Side-chain replacements in a minibinder for a PilZ domain-containing protein

The target, a PilZ domain-containing protein from Alphaproteobacteria: MTTSSVKKGAEKIQSIREGLSYMRAHKRRTVVWPATFYVANFEFSSTLYDISLSGIRIKLPLPLANGTEASVKIRNKVQLKARVVWHAGEFLGLQFIDDADEVRDALGDMATGLY

The starting binder, 82 residues long: SLAEQFAFFKSVVEGIKKYEDPEEALKILIKIAKKLFESAKKAGAAKEVREAMKEALREVKDAFKDRYPEVAKEIEKAIKEL

Folding the sequences together gives this model.
């Protein structure tokens, strides 16, 4: 493995860690809400189990690579862009692409108690 | 686009081959394959896409035929329906 390849791998790992740290900094609520996951012009019905201003956890047993860009329509009310940051078993972890203020505004009442 | 859908299908195929317990993911893969084929028919590319999809699904079948013969049987059934 060349020095350039090792450095590129290290930078990708650091970017993932920064994204995960950002997500952990926001208050999460456990919910059971219908959600529609959109990726690559496919549409999947799913259930949202965790929500914060930085991201969500949905039930969808689909082995998507980290960084996969998608969007989620939450409770058939608001659609937000997101990227896959992990998958485990039946679940996908998604990070919102918009910042926390934009997400709060989009969620409206659904953002109650999120900070 | 059809190309984006096909690339996504292929990426899911590669991910499923690595699963320890593929049954739920396979059900979703079959739905993806069927929707991709419908898109290919609308785009006039059905014959070309069908053969490429069958090849990819055979890869999944081969990956699981020894450990999960029931999964391999489900995949073979899906291939025959394309």
């Amino acid at each position: 493995m060349t020095t350039s390849s090792v450095k590129k791998g290290a930078e990708k790992i650091q970017s993932i860690r920064e994204g995960l740290s950002y997500m952990r900094a926001h208050k999460r609520r456990t919910v059971v809400w219908p959600a529609t996951f959109y990726v690559a012009n496919f549409e999947f019905s799913s259930t949202l189990y965790d929500i914060s201003l930085s991201g969500i956890r949905i039930k969808l047993p689909l082995p998507l690579a980290n960084g996969t860009e998608a969007s989620v329509k939450i409770r058939n009310k608001v659609q937000l862009k997101a990227r896959v940051v992990w998958h485990a078993g039946e679940f996908l972890g998604l990070q919102f692409i918009d910042d926390a203020d934009e997400v709060r505004d989009a969620l409206g009442d659904m953002a109650t108690g999120l900070y | 686009s059809l190309a984006e859908q096909f690339a996504f299908f292929k990426s899911v195929v590669e991910g499923i081959k690595k699963y320890e317990d593929p049954e739920e993911a396979l059900k979703i893969l079959i739905k993806i394959a069927k929707k991709l084929f419908e898109s290919a028919k609308k785009a006039g590319a059905a014959k070309e896409v069908r053969e490429a999809m069958k090849e990819a699904l055979r890869e999944v079948k081969d990956a699981f035929k020894d450990r999960y013969p029931e999964v391999a049987k489900e995949i073979e059934k899906a291939i025959k329906e394309l």

The site combines strand residues V39, F42 and F44 of the target with its loop residues A40, N41 and P61 through L64. The binder covers this largely nonpolar surface with its first two helices. All structures and effects on binding here are computed, not measured. Each step modifies the current lead, the best design so far, and is compared with it.

1. What's the predicted binding verdict on Q5->K with F8->R? Result: Unfavorable, with much weaker binding. In helix 1, Q5 rests against target N41 and F42, and F8 against target V39, A40, F42 and L64. The variant has no reliable modelled position, plausibly because arginine brings charge into a greasy patch.

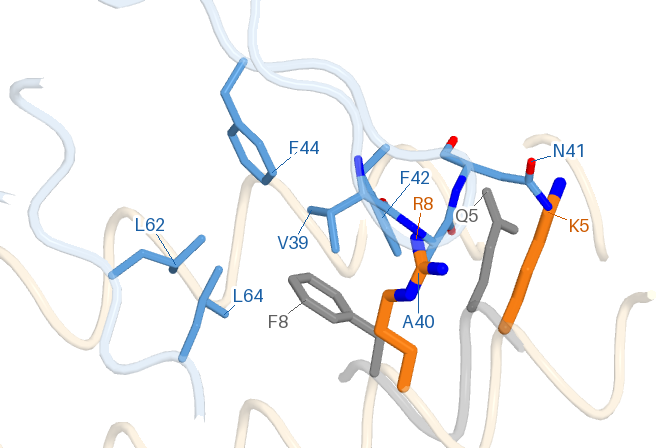
F8->R and Q5->K overlaid on the lead's pose near target V39, N41, F42 and L64, with old side chains gray, new ones orange and target residues blue. The close-ups each come from a single predicted structure, whose polar contacts are dashed; some don't hold up in repeat predictions, and the text doesn't count them.

2. Do F8->Y and V12->I raise predicted binding? Result: They don't; they lower it sharply. V12, a turn beyond F8, contacts target L62. The replacements add only a hydroxyl and a methyl, yet docking becomes uncertain, suggesting little spare room at one or both positions.

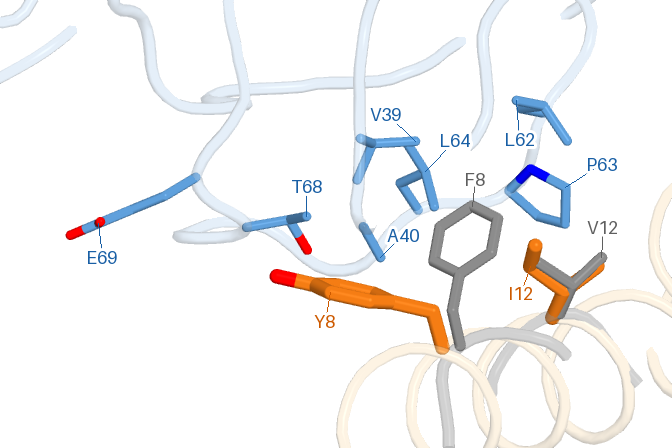
F8->Y and V12->I beside target V39, L62 and L64.

3. How would modelled binding shift if the binder took on A25->P and L36->M? Result: It would probably not shift. These helix 2 positions go from grazing target P61 and F42, respectively, to resting against them. The closer contact brings no evident gain, and the starting design remains the lead.

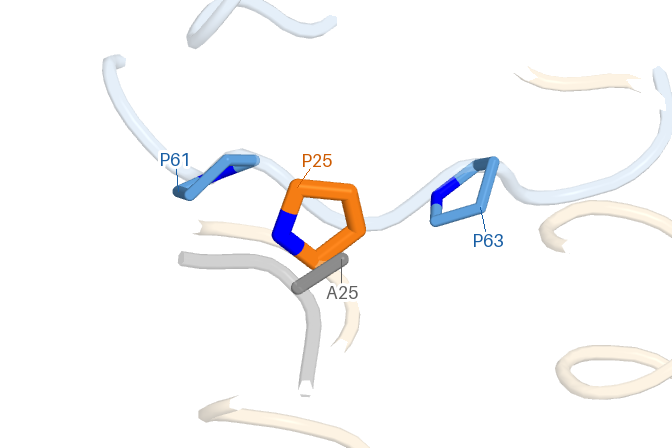
A25->P near target P61 and P63.

4. How do Q5->N and V12->T alter the computed interaction? Result: It is greatly diminished, with no dependable binding arrangement. Asparagine shortens the reach toward target N41 and F42. Threonine keeps valine's shape but offers a hydroxyl to target L62, probably a poor match for that hydrocarbon.

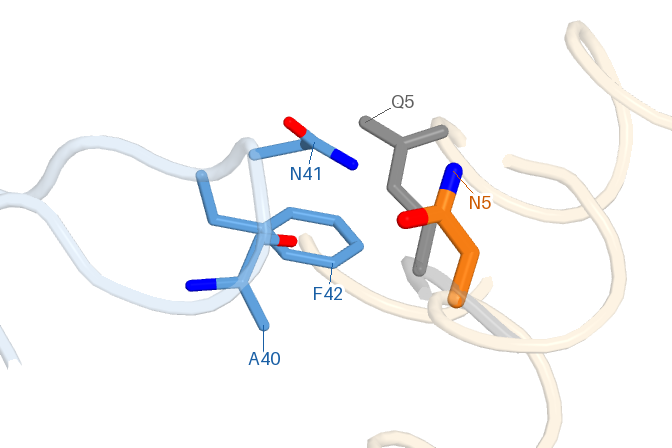
Q5->N near target A40, N41 and F42.

5. Is predicted binding preserved with S1->Q and K35->F? Result: Yes, essentially preserved, and the lead is unchanged. The binder's first residue only brushes target N41 either way. In helix 2, phenylalanine lies against target F42 as lysine did, so lysine's carbon chain may already supply enough nonpolar surface.

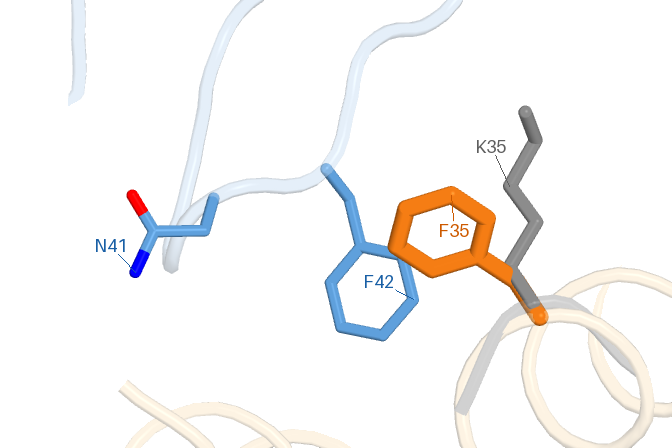
K35->F beside target N41 and F42.

6. What's the predicted verdict on F8->D with Y19->I? Result: Unfavorable, with far weaker binding and no settled placement. Y19, in the loop after helix 1, leans on target P63. Both rings go, but burying aspartate's charge among target V39, F42 and L64 seems the costlier change.

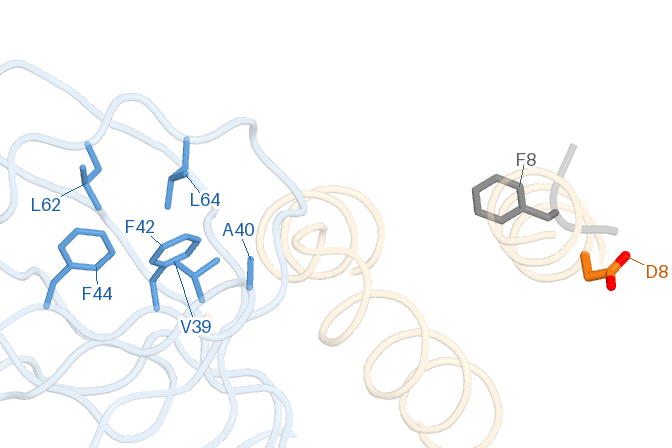
F8->D among target V39, F42, F44 and L64.

7. Do I28->K and I32->R raise modelled binding? Result: No, it falls steeply, and the binder cannot be placed with confidence. In helix 2, I28 covers target F44, P61 and L62, while I32 covers target F42 and F44. Long, charged side chains probably suit this water-avoiding surface badly.

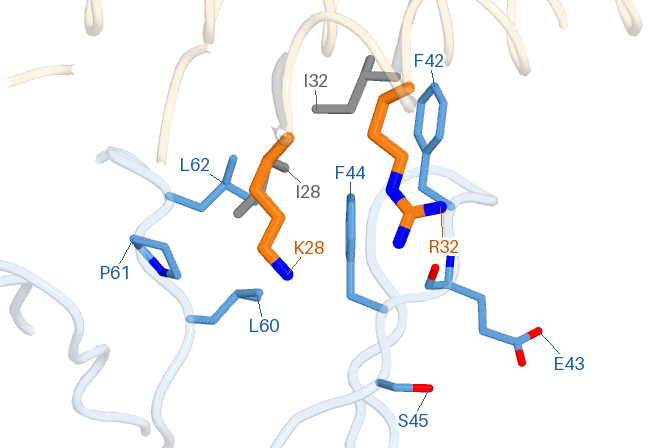
I28->K and I32->R overlaid on the lead's pose near target F42, F44, P61 and L62.

8. How would predicted binding shift with E14->K and I32->F? Result: It would likely weaken, and the docking is unreliable. E14, in helix 1, has no consistent target contact. That points toward the larger ring crowding target F42 and F44, though the charge reversal could also matter.

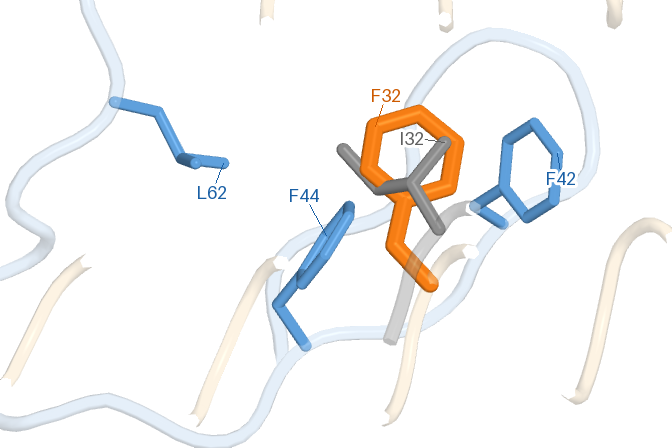
I32->F beside target F42, F44 and L62.

9. How do S1->E and G15->Q alter the computed interaction? Result: It is enhanced, and this variant becomes the current lead. Position 1 still only skims target N41. In helix 1, G15 hardly reaches target P63, whereas glutamine lies along target P63, L64 and A65, plausibly filling a gap. Binder E4 and A25 also settle against target A40 and P63, respectively.

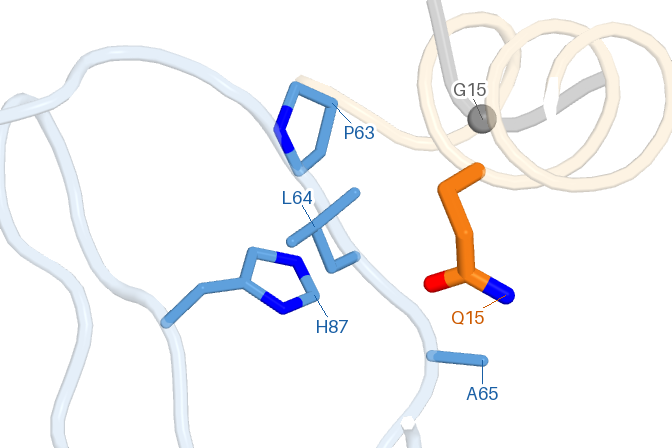
G15->Q beside target P63, L64, A65 and H87.

10. Is predicted binding preserved with F8->V and L36->Q? Result: No, it's heavily reduced, leaving no trustworthy arrangement. L36 only grazes target F42, so suspicion falls on position 8. Valine is nonpolar but probably too short to span target V39, F42 and L64.

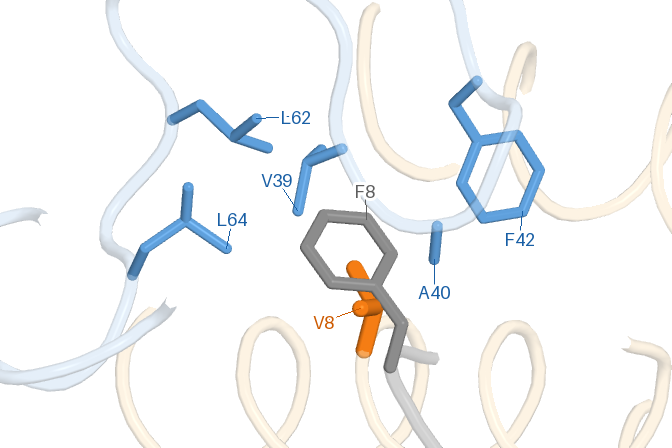
F8->V among target V39, F42 and L64.

11. What's the predicted verdict on A25->L with I28->P? Result: Unfavorable, with weaker binding. L25 reaches target P61 as well as P63, but P28 loses target F44 and L62 and may distort helix 2. Nearby contacts rearrange: binder V12 slides from target L62 to P63, and binder E24 leaves target P61 and approaches the like-charged target E90.

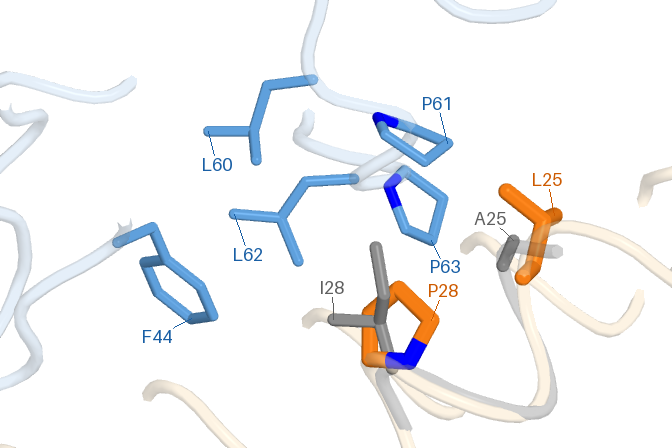
I28->P and A25->L near target F44, P61, L62 and P63.

12. Do Q5->N and I32->L raise modelled binding? Result: They don't; they lower it. N5 keeps glutamine's contacts, including a hydrogen bond to the target N41 backbone, and adds another to that residue. L32 still meets target F42 and F44, so the contacts leave the decline unexplained. Docking survives with N5 here, hinting that V12->T was the larger problem in step 4.

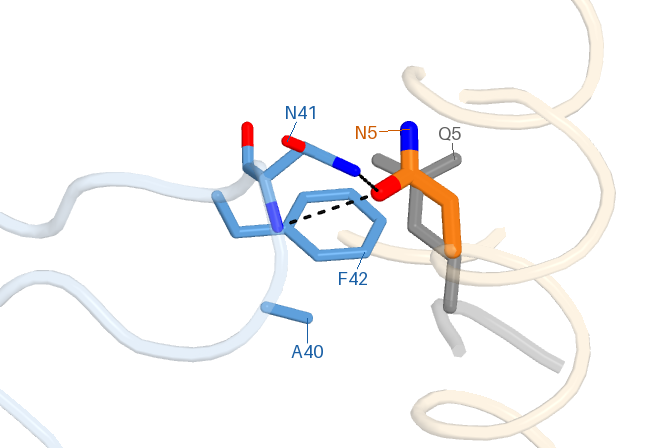
Q5->N beside target A40, N41 and F42.

13. How would predicted binding shift with Q5->I and Q15->I? Result: It would likely weaken greatly, with no convincing placement. The glutamines reach target N41 and F42 and the target's P63 to A65 loop, respectively. Stiff, branched isoleucine may fit these spots poorly, and its side chain cannot hydrogen-bond.

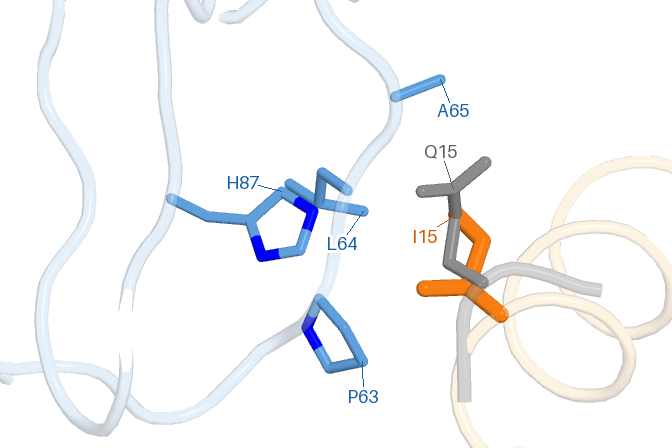
Q15->I near target P63, L64, A65 and H87.

14. How do F8->Y and I32->V alter the computed interaction? Result: It is severely diminished, and docking is uncertain. Valine offers target F42 and F44 less surface. Tyrosine has now accompanied two large losses with different partners, suggesting that its hydroxyl is unwelcome near target V39 and L64.

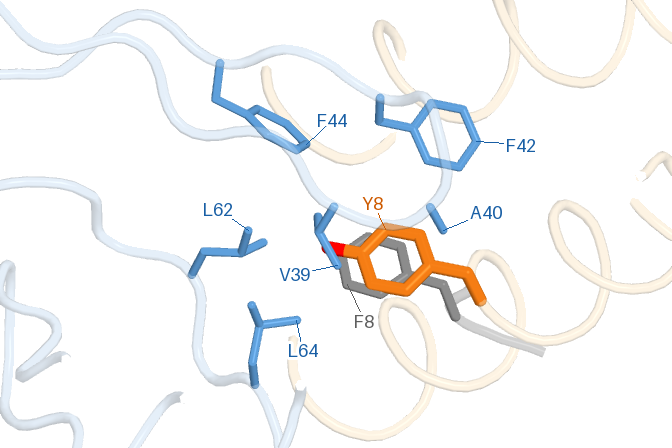
F8->Y among target V39, F42, F44 and L64.

15. Is predicted binding preserved with Q5->E and S11->N? Result: Preserved and improved, making this the current lead. E5 keeps target F42 but loses target N41, as binder E4 loses its hydrogen bond there. In helix 1, S11 only brushes target A65, whereas N11 contacts target L64 and hydrogen-bonds to the target's A65 backbone and T68. Binder F8 also gains target F44 and L62. These additions plausibly outweigh the losses.

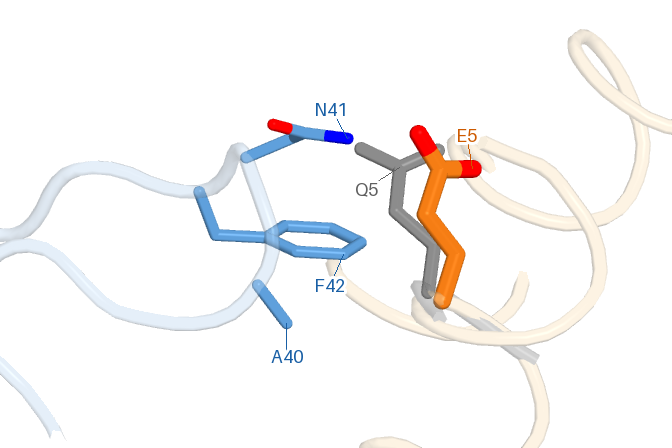
Q5->E near target A40, N41 and F42.

16. What's the predicted verdict on E1->S with Y19->M? Result: Favorable, with stronger binding, and both carry into the new lead. The restored serine stays marginal to target N41. Methionine keeps target P63 but gives up tyrosine's contact with target H87 and hydrogen bond to the target G89 backbone. The contacts do not account for the gain.

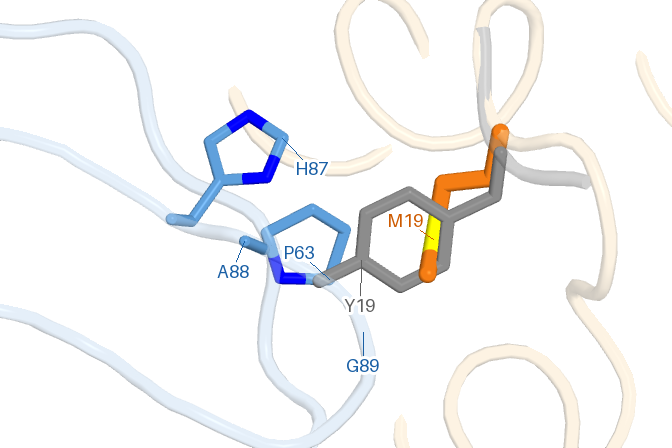
Y19->M near target P63, H87 and G89.

17. Do E24->Q and I32->P raise modelled binding? Result: No, it drops sharply. Position 24, in helix 2, loosens from target P61. P32 still meets target F42 and F44, but binder N11 loses target L64 and both hydrogen bonds. Proline lacks the backbone NH a helix needs and may shift the whole binder.

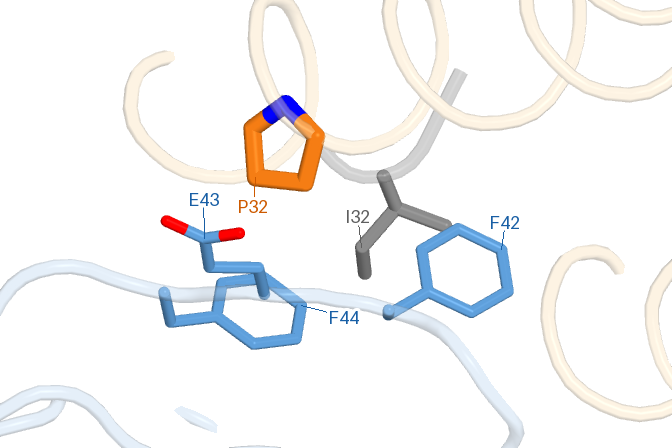
I32->P near target F42, E43 and F44, with the old binder laid onto the new pose.

18. How would predicted binding shift with E4->Q and I28->L? Result: It would likely weaken. Position 4, in helix 1, is peripheral to target A40 either way. L28 adds target L60 and L62 to F44 and P61, but binder V12 loses target P63. Leucine may nudge helix 1 aside despite touching more residues.

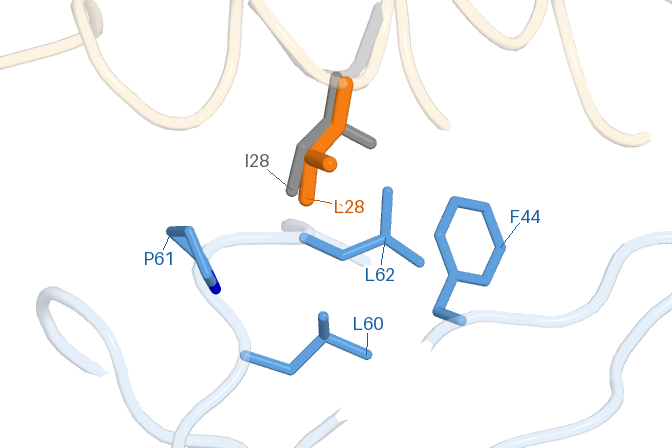
I28->L beside target F44, L60, P61 and L62.

The best design comes from step 16. It carries Q5->E, S11->N, G15->Q and Y19->M and has a confidently modelled interface, with predicted binding far stronger than at the start.

Its sequence: SLAEEFAFFKNVVEQIKKMEDPEEALKILIKIAKKLFESAKKAGAAKEVREAMKEALREVKDAFKDRYPEVAKEIEKAIKEL

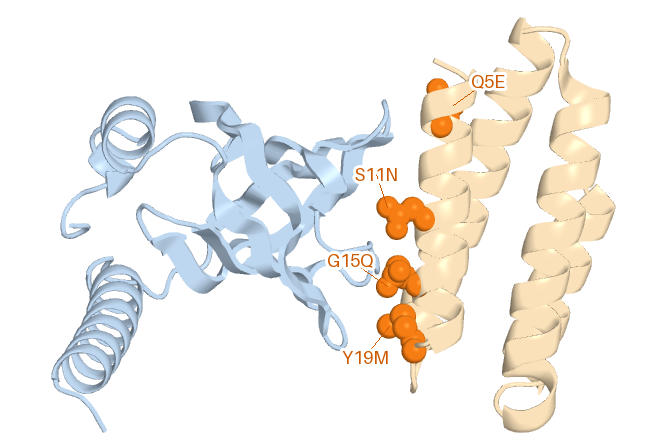
The final complex, with the target pale blue, the binder pale orange and side chains that differ from the start as orange spheres.

Because replacements come in pairs, individual preferences remain inferences. The predictions favor a closely fitted nonpolar core: binder F8 across target V39, A40, F42, F44, L62 and L64, binder V12 on target L62 and P63, binder I28 on target F44 and P61, and binder I32 on target F42 and F44. Every variant altering these positions fares worse, so avoid charges, hydroxyls, prolines and even modest changes of shape there.

At the rim, the predictions favor amides that both pack and hydrogen-bond: binder N11 toward the target's A65 backbone and T68, and binder Q15 along target P63 to A65, bonding to H87. Binder E5 beside target F42 and binder M19 on target P63 also belong to improved designs, while binder positions 1, 25, 35 and 36 appear more forgiving. The predictions favor keeping the core intact and extending its edge toward the target's P63 to A65 loop.